Client: Which surface of the target does this nanobody cover? The target is a YbjN domain-containing protein from Catalimonadaceae, possibly a single domain of it.

Target: MDLLQFLQNLAEELEGSFSEYDEHTSVIVVPMKDGRFQSVQGKIHSLDDQDTKMITFTSKVCPYYHQMDLVDFMTENKKMIFSKFTVDNTFIKTEASVFLEFVSDHNKNFLKDMIHEVAEMADKWEHKLTGLDVF

Starting nanobody: QVQLQESGGGLVQAGGSLRLSCAASGSIKNIILMGWYRQAPGKLRELVAAIFRDGKTYYADSVKGRFTISRDNAKNTVYLQMNSLKAEDTAVYYCNALAFVDGGNENYWGQGTQVTVSS

Here is the predicted structure of the unmutated complex.
């Protein structure tokens, strides 16, 4: 099965949508609570040692700033199953990585749960931190 | 970076129809979803309909079969055709765009357009 077609099918099973954003980046949009949607980036990269390839799924939570207390995020990491909060320069993200060869029908349910957690935890904490219910 | 302009709201009799439009401008290449939300006085904002970049659509149960969302890619404009309007559809309708920028979500909102359904 073609990788892009597999990711598109997986997005449909998450009741979301799939877009190829650029040559190395795909985006899955997942429905969340209260009519919100959260995007998950899937980015392919190679390990230095061989032609071994990985895909990393990320979703942005919020900007990181110097005085931010990260203990709540680290505490939540203990409860998360497939993914973790990470800090990437100027942003807090949720993140999970797998070898690209793991992306197959055999592991489909695991991948669905992983991508859902990446989206759900980013959405939950982004909403919690912004507090916006009104336009 | 994304600006949204709604139009098409107004006063209409119950059972009537309206068509809302939302034109997107600015950094539109990153938009992955556009949709409509509505908020009646004293109530929480709720999703009405959304259309994804790949053409998939979503509808709230309360509007299924009566409302249709569509998109004109050449004009970067999303439409909400509202048929068989009811008094409970009275609300301010907001256009929303979800953009994928620098690895994450950015939401953009229009100013809103009033829809009033009279009995």
């Amino acid at each position: 099965m073609d990788l892009l077609q597999f990711l598109q099918n997986l997005a449909e099973e998450l009741e979301g949508s799939f877009s190829e954003y650029d040559e190395h980046t795909s985006v899955i949009v997942v429905p969340m609570k209260d009519g919100r949607f959260q995007s998950v980036q899937g980015k392919i990269h190679s390990l230095d040692d061989q032609d071994t390839k990985m895909i990393t799924f990320t979703s942005k939570v919020c900007p990181y700033y110097h005085q931010m207390d990260l203990v709540d995020f680290m505490t939540e990491n203990k409860k998360m199953i497939f993914s973790k909060f990470t800090v990437d320069n100027t942003f807090i993200k949720t993140e999970a990585s797998v070898f690209l060869e793991f992306v197959s029908d055999h592991n489909k349910n695991f991948l669905k749960d992983m991508i859902h957690e990446v989206a759900e935890m980013a959405d939950k904490w982004e909403h919690k931190l912004t507090g916006l219910d009104v336009f | 970076q994304v600006q949204l302009q709604e139009s098409g709201g107004g006063l209409v009799q119950a059972g009537g129809s309206l068509r809302l439009s939302c034109a997107a401008s600015g950094s539109i290449k990153n938009i992955i979803l556009m949709g409509w939300y509505r908020q009646a006085p004293g109530k929480l904002r709720e999703l009405v309909a959304a259309i994804f970049r790949d053409g998939k659509t979503y509808y709230a149960d309360s509007v299924k079969g009566r409302f249709t969302i569509s998109r004109d890619n050449a004009k970067n404009t999303v439409y909400l055709q509202m048929n068989s309007l009811k008094a409970e559809d009275t609300a301010v309708y907001y256009c929303n765009a979800l953009a994928f920028v620098d690895g994450g979500n950015e939401n953009y909102w229009g100013q809103g357009t009033q829809v009033t359904v009279s009995s």

Consultant: It lies across exposed strands and neighbouring loops, where the target's Tyr21, Val27, Val29 and Phe37 sit among polar residues. Every structure and outcome here is a computed prediction, with no assay behind it. Nanobody numbering is sequential, and each trial is compared with the parent sequence, the best design up to that point.

Client: What does the first trial, Asp54Val + Gly103Arg, do?

Consultant: It is expected to hurt. In the parent, CDR2's Asp54 rests against the target's Ser17, and CDR3's Gly103 grazes target Gln41. The variant cannot be placed reliably, so its contacts are unknown and neither change can be singled out.

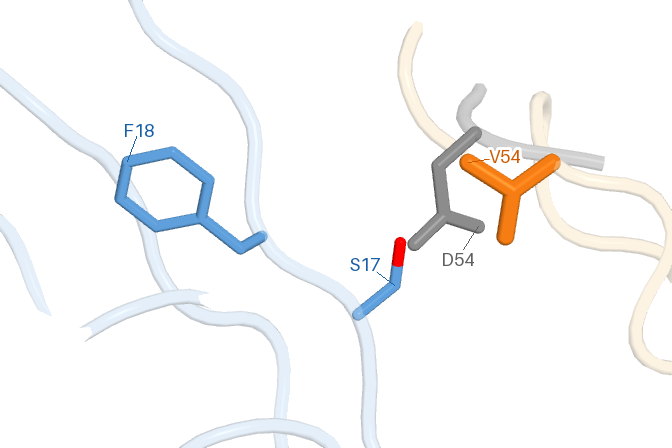
Asp54Val near target Ser17 and Phe18, with the old side chain gray, the new one orange and target residues blue. Throughout, dashed lines are the polar contacts of just the one model drawn; some don't hold up in repeat predictions, and the text doesn't count them.

Client: And Asn30Val + Ala50Phe + Phe52Tyr?

Consultant: Predicted binding is far weaker, with no dependable pose. Valine cannot keep the hydrogen bond from CDR1's Asn30 to target Tyr21. In CDR2, Ala50 and Phe52 already meet target Phe37, so added bulk could crowd it, though the cause is unresolved.

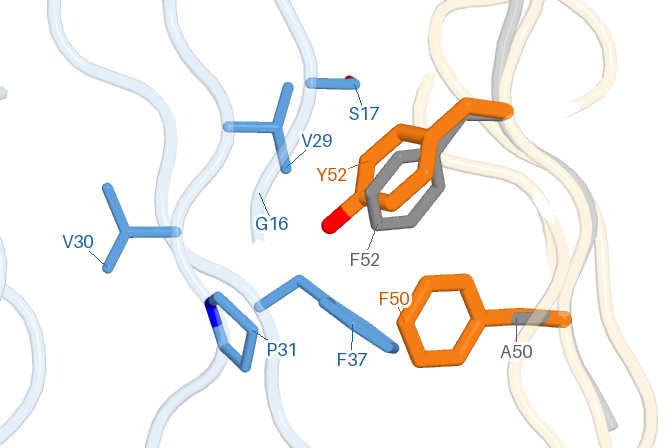
Phe52Tyr and Ala50Phe, laid onto the earlier pose, near target Ser17, Val29 and Phe37.

Client: What about Gly103Phe?

Consultant: Predicted binding is about the same. Glycine only brushes target Gln41, and the ring adds just glancing contact with target Asp88 and Lys93, apparently finding nothing to grip.

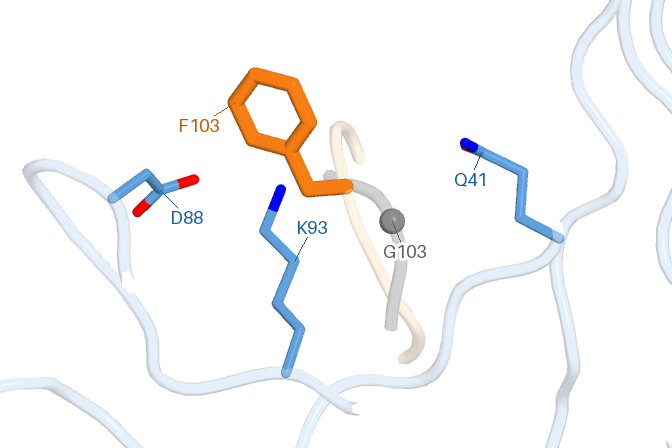
Gly103Phe with target Gln41, Asp88 and Lys93.

Client: Next door, Gly104Gln?

Consultant: That is predicted to impair binding. Gly104 lies loosely beside the target's Ser39 and Lys60. Glutamine may fit that space poorly, but the variant's placement is too uncertain to tell.

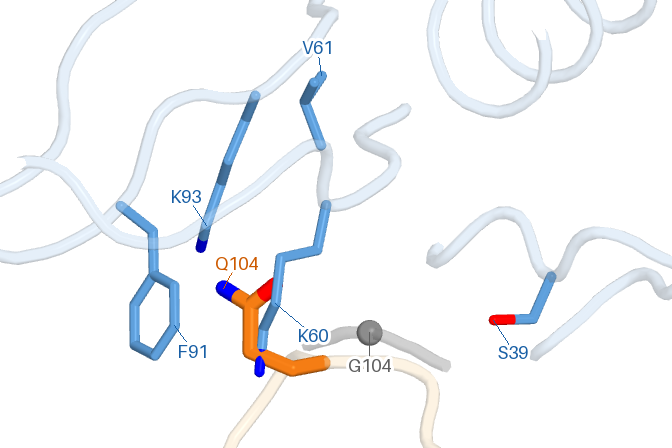
Gly104Gln, laid onto the earlier pose, near target Ser39, Lys60 and Phe91.

Client: How does Arg53Lys fare in CDR2?

Consultant: It is expected to make little difference. Arginine skims target Ser19 and Tyr21, and lysine skims only Ser19. The swap keeps the positive charge at a seemingly peripheral position.

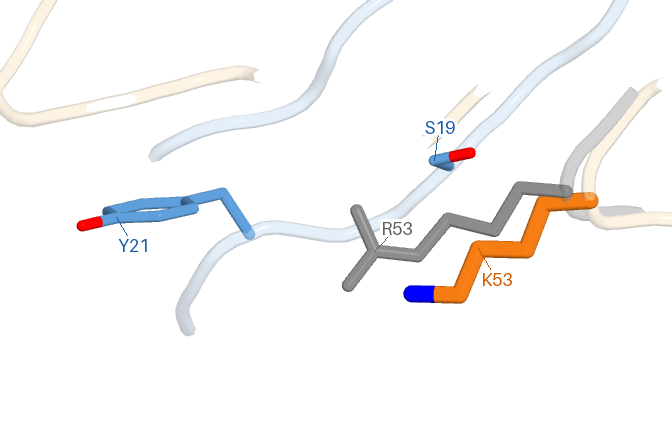
Arg53Lys beside target Ser19 and Tyr21.

Client: And Leu33Phe in CDR1?

Consultant: Predicted binding is weaker. Leu33 nestles against target Phe37, and with phenylalanine no trustworthy pose emerges. A larger, rigid ring may not fit there.

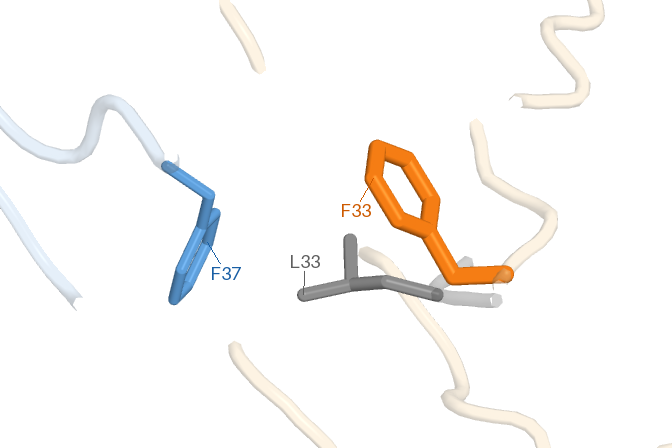
Leu33Phe next to target Phe37.

Client: What happens with Phe52Trp?

Consultant: The change is expected to hurt. Phe52 touches the target's Ser17 and Phe37, whereas the tryptophan variant has no reliable placement. I would infer that its double ring is too broad.

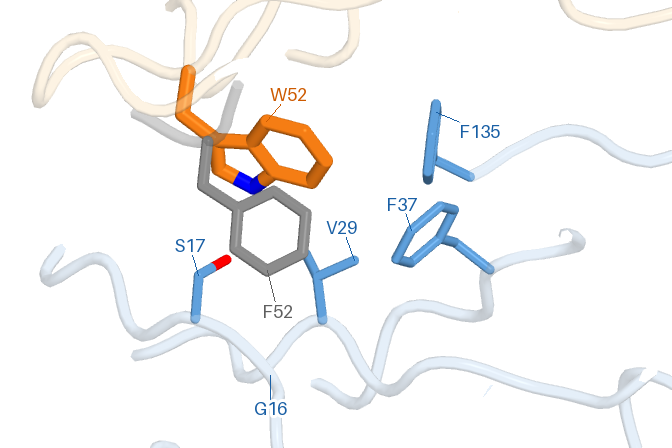
Phe52Trp near target Ser17, Val29 and Phe37.

Client: And Phe52Tyr + Gly103Tyr?

Consultant: This pair is predicted to improve binding, and it becomes the parent sequence. Tyr52 keeps the old ring's contacts, adds target Gly16 and Val29, and hydrogen-bonds to the backbone of target Glu15. The binder's Asp54 gains a hydrogen bond to target Ser17, while its Asn105 loses packing against target Ser39. Tyr103 only grazes target Gln41 and Lys60. The contacts point toward Tyr52, whose hydroxyl can reach a polar partner, but the trial does not separate the two changes.

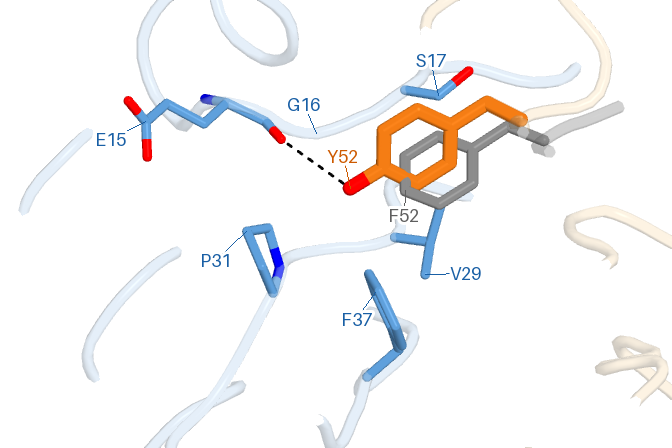
Phe52Tyr among target Glu15, Gly16, Ser17, Val29 and Phe37.

Client: What of Leu33Ile + Asp54Thr + Phe100Trp?

Consultant: Predicted binding is much weaker, and the pose becomes uncertain. Each change disturbs an existing contact: Leu33 with target Phe37, Asp54 with target Ser17, and CDR3's Phe100 with target Tyr21, Val27, Ser39 and Gln41. Any of them could be responsible.

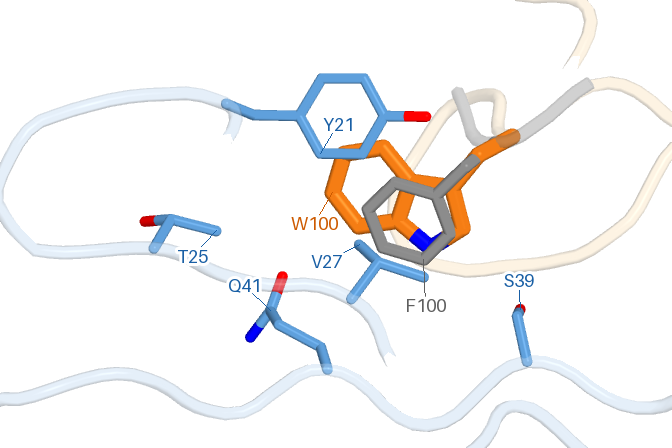
Phe100Trp near target Tyr21, Val27, Ser39 and Gln41.

Client: How about Gly104Pro?

Consultant: It is expected to hurt. Proline reaches target Phe91, where glycine had only light contacts with Ser39 and Lys60. However, the binder's Phe100 leaves target Ser39, and its Asn105 loses hydrogen bonds to target Gln38 and the Phe37 backbone. Proline's rigidity may pull the loop out of position.

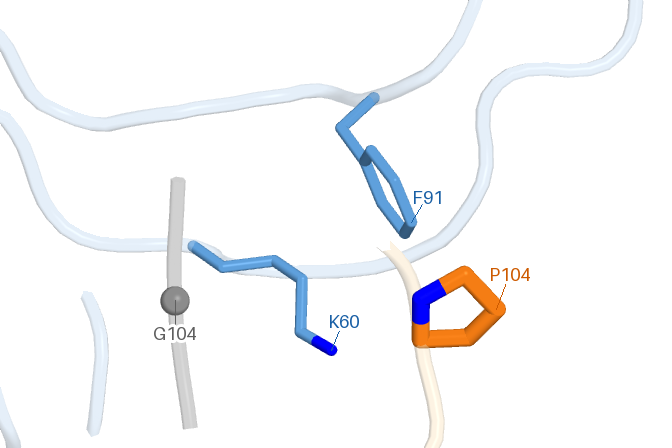
Gly104Pro near target Lys60 and Phe91, with the old binder laid onto the new pose.

Client: And Asn105Ser in CDR3?

Consultant: Predicted binding is stronger, so serine is carried forward. Asparagine hydrogen-bonded to target Phe37, Gln38 and Ser39, while serine bonds only to Ser39. The binder's Phe100 loses contact with that residue, but its Glu106 gains a salt bridge to target Lys60. Perhaps the smaller side chain lets the loop settle better, despite giving up hydrogen bonds.

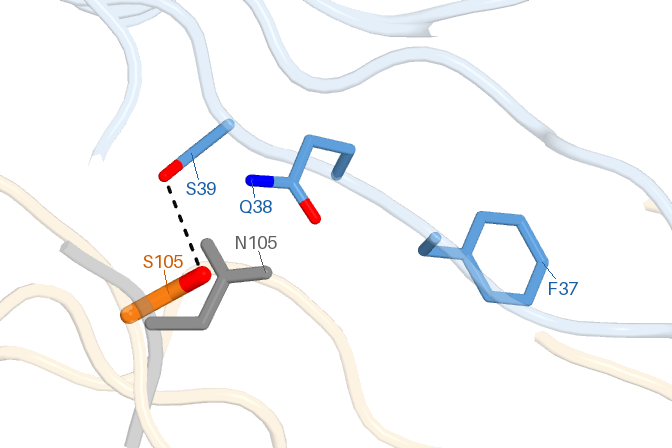
Asn105Ser beside target Phe37, Gln38 and Ser39.

Client: What does Ile32Leu do in CDR1?

Consultant: It is expected to help, and it joins the parent sequence. Isoleucine touched target Val29, and leucine spans both Val27 and Val29. Branching farther from the backbone probably lets the same volume cover more of this hydrophobic patch.

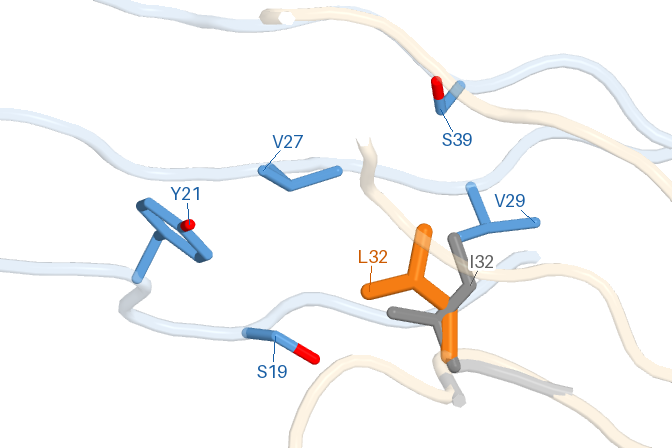
Ile32Leu with target Val27 and Val29.

Client: And Asn107Tyr in CDR3?

Consultant: That is predicted to impair binding. Asparagine had no lasting contact with the target, while tyrosine hydrogen-bonds to the backbone of target Phe37. The contacts leave this result unexplained.

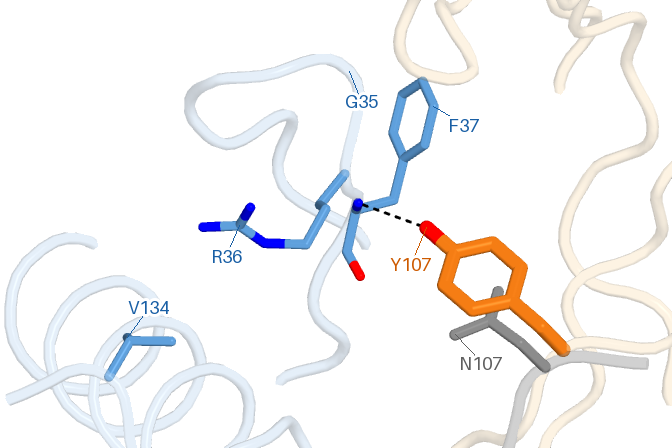
Asn107Tyr near target Gly35, Arg36 and Phe37.

Client: What about Ile28Val + Val101Ile + Gly104Asp?

Consultant: Together they are predicted to improve binding, and all three are kept. CDR1's position 28 stays clear of the target, and CDR3's position 101 trades a faint touch of target Lys60 for one of Tyr21. Asp104 lies against Lys60 and forms a salt bridge with it. Elsewhere, the binder's Phe100 gains target Thr25, while its Tyr103 and the backbone of its Asp102 engage target Tyr21. Charge pairing could explain why aspartate suits a site where glutamine and proline did not, though it is not tested alone.

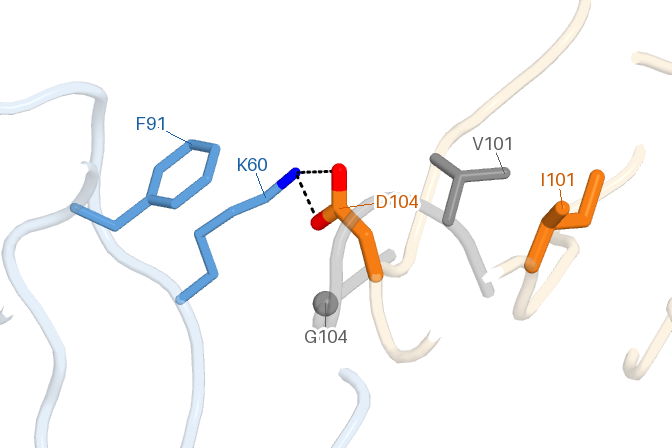
Gly104Asp and Val101Ile with target Lys60 and Phe91.

Client: And Tyr52Leu + Tyr103Gln + Ser105His?

Consultant: Predicted binding is far weaker. Leu52 keeps target Gly16 and Ser17 but loses Val29, Phe37 and the Glu15 hydrogen bond. Tyr103 had come to rest against target Tyr21 and Thr25, with hydrogen bonds to Asp22 and Gln41, whereas glutamine only skims Gln41 and Lys43. His105 retains serine's hydrogen bonds to target Ser39 and Lys60. The binder's Tyr58 picks up a bond to target Glu15, but its Asp54, Lys56 and Leu98 lose contacts. Removing the tyrosines seems the likeliest cause.

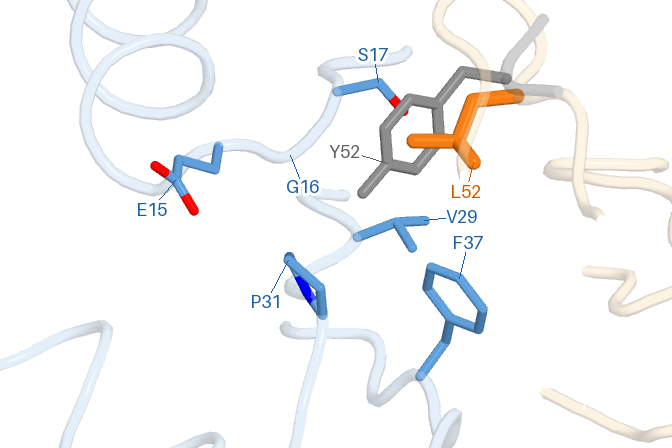
Tyr52Leu among target Glu15, Gly16, Ser17, Val29 and Phe37.

Client: How does Leu32Phe + Tyr58Gln + Phe100Gln fare?

Consultant: It is expected to hurt greatly. Phe32 keeps target Val27 but swaps Val29 for Ser19. In CDR2, Gln58 keeps target Phe37 and loses Pro31. Gln100 still meets target Tyr21 and Val27 but drops Thr25 and Gln41, and the binder's Asp104 loses its salt bridge. Poorer hydrophobic coverage is a plausible reason, without implicating any one change.

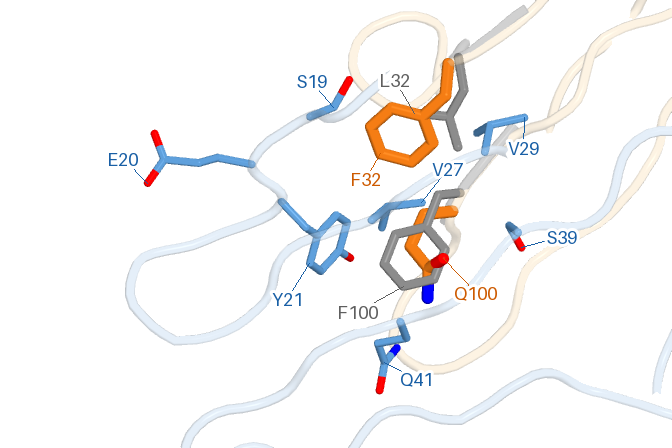
Phe100Gln and Leu32Phe near target Ser19, Tyr21, Val27 and Val29.

Client: And Leu98Ser in CDR3?

Consultant: Predicted binding is weaker. Leucine leans on target Val29, which the short, polar serine no longer reaches, and the binder's Ser105 loses its hydrogen bond to target Ser39. Leucine probably both covers the valine and supports the loop.

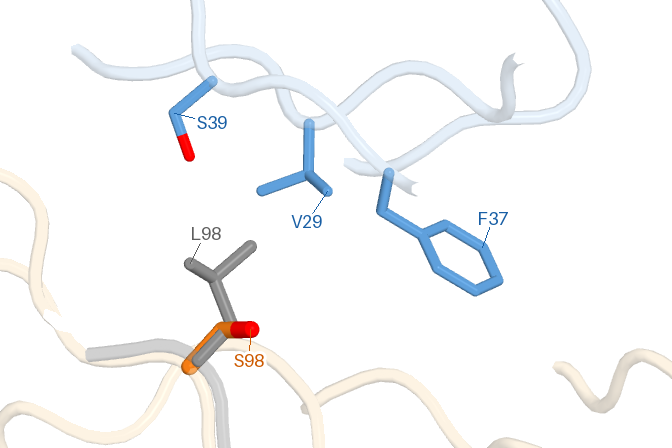
Leu98Ser near target Val29, Phe37 and Ser39.

Client: What about Tyr58Gly?

Consultant: Predicted binding is essentially unchanged, and the parent keeps its tyrosine. Glycine gives up the ring's contacts with target Pro31 and Phe37, which suggests they contribute little.

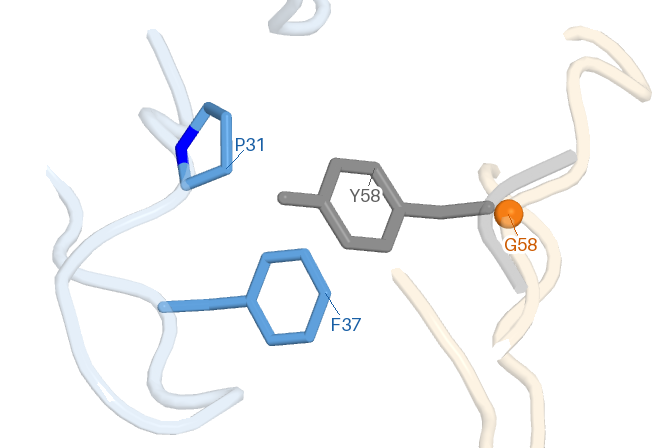
Tyr58Gly beside target Pro31 and Phe37.

Client: Which design is best overall?

Consultant: It carries Ile28Val + Ile32Leu + Phe52Tyr + Val101Ile + Gly103Tyr + Gly104Asp + Asn105Ser. Its predicted binding is far stronger than the starting nanobody's, and its interface is modelled with confidence.

Final nanobody: QVQLQESGGGLVQAGGSLRLSCAASGSVKNILLMGWYRQAPGKLRELVAAIYRDGKTYYADSVKGRFTISRDNAKNTVYLQMNSLKAEDTAVYYCNALAFIDYDSENYWGQGTQVTVSS

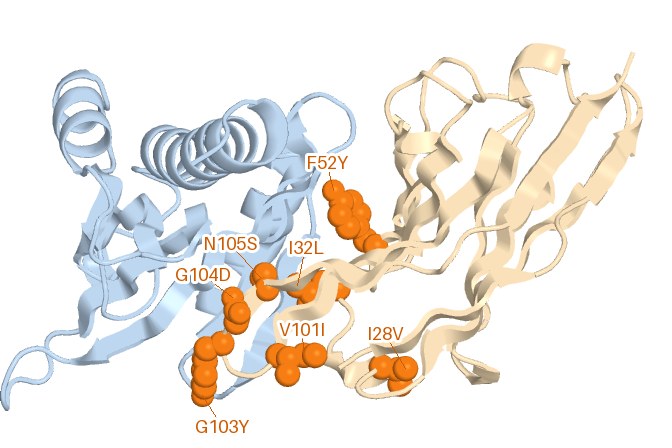
The final complex, with the target pale blue, the binder pale orange and side chains that differ from the start as orange spheres.

Client: So what does this target want from a binder?

Consultant: The predictions favor well-fitted hydrophobic side chains at the centre: binder Leu32 and Leu98 over the target's valines, Leu33 against target Phe37, and Phe100 across target Tyr21 and Val27. Around these, they favor tyrosines at binder positions 52 and 103, combining ring contact with hydrogen bonds, an aspartate at 104 facing target Lys60, and a small serine at 105 beside target Ser39. Support for Phe100, the tyrosines and the aspartate comes from combined changes, so it is less direct. Binder positions 53 and 58 look more forgiving.

The predictions argue against larger rings at binder positions 33 and 52, glutamine or proline at 104, serine at 98 and tyrosine at 107. An added contact is not enough by itself, since some changes gain one and still weaken predicted binding.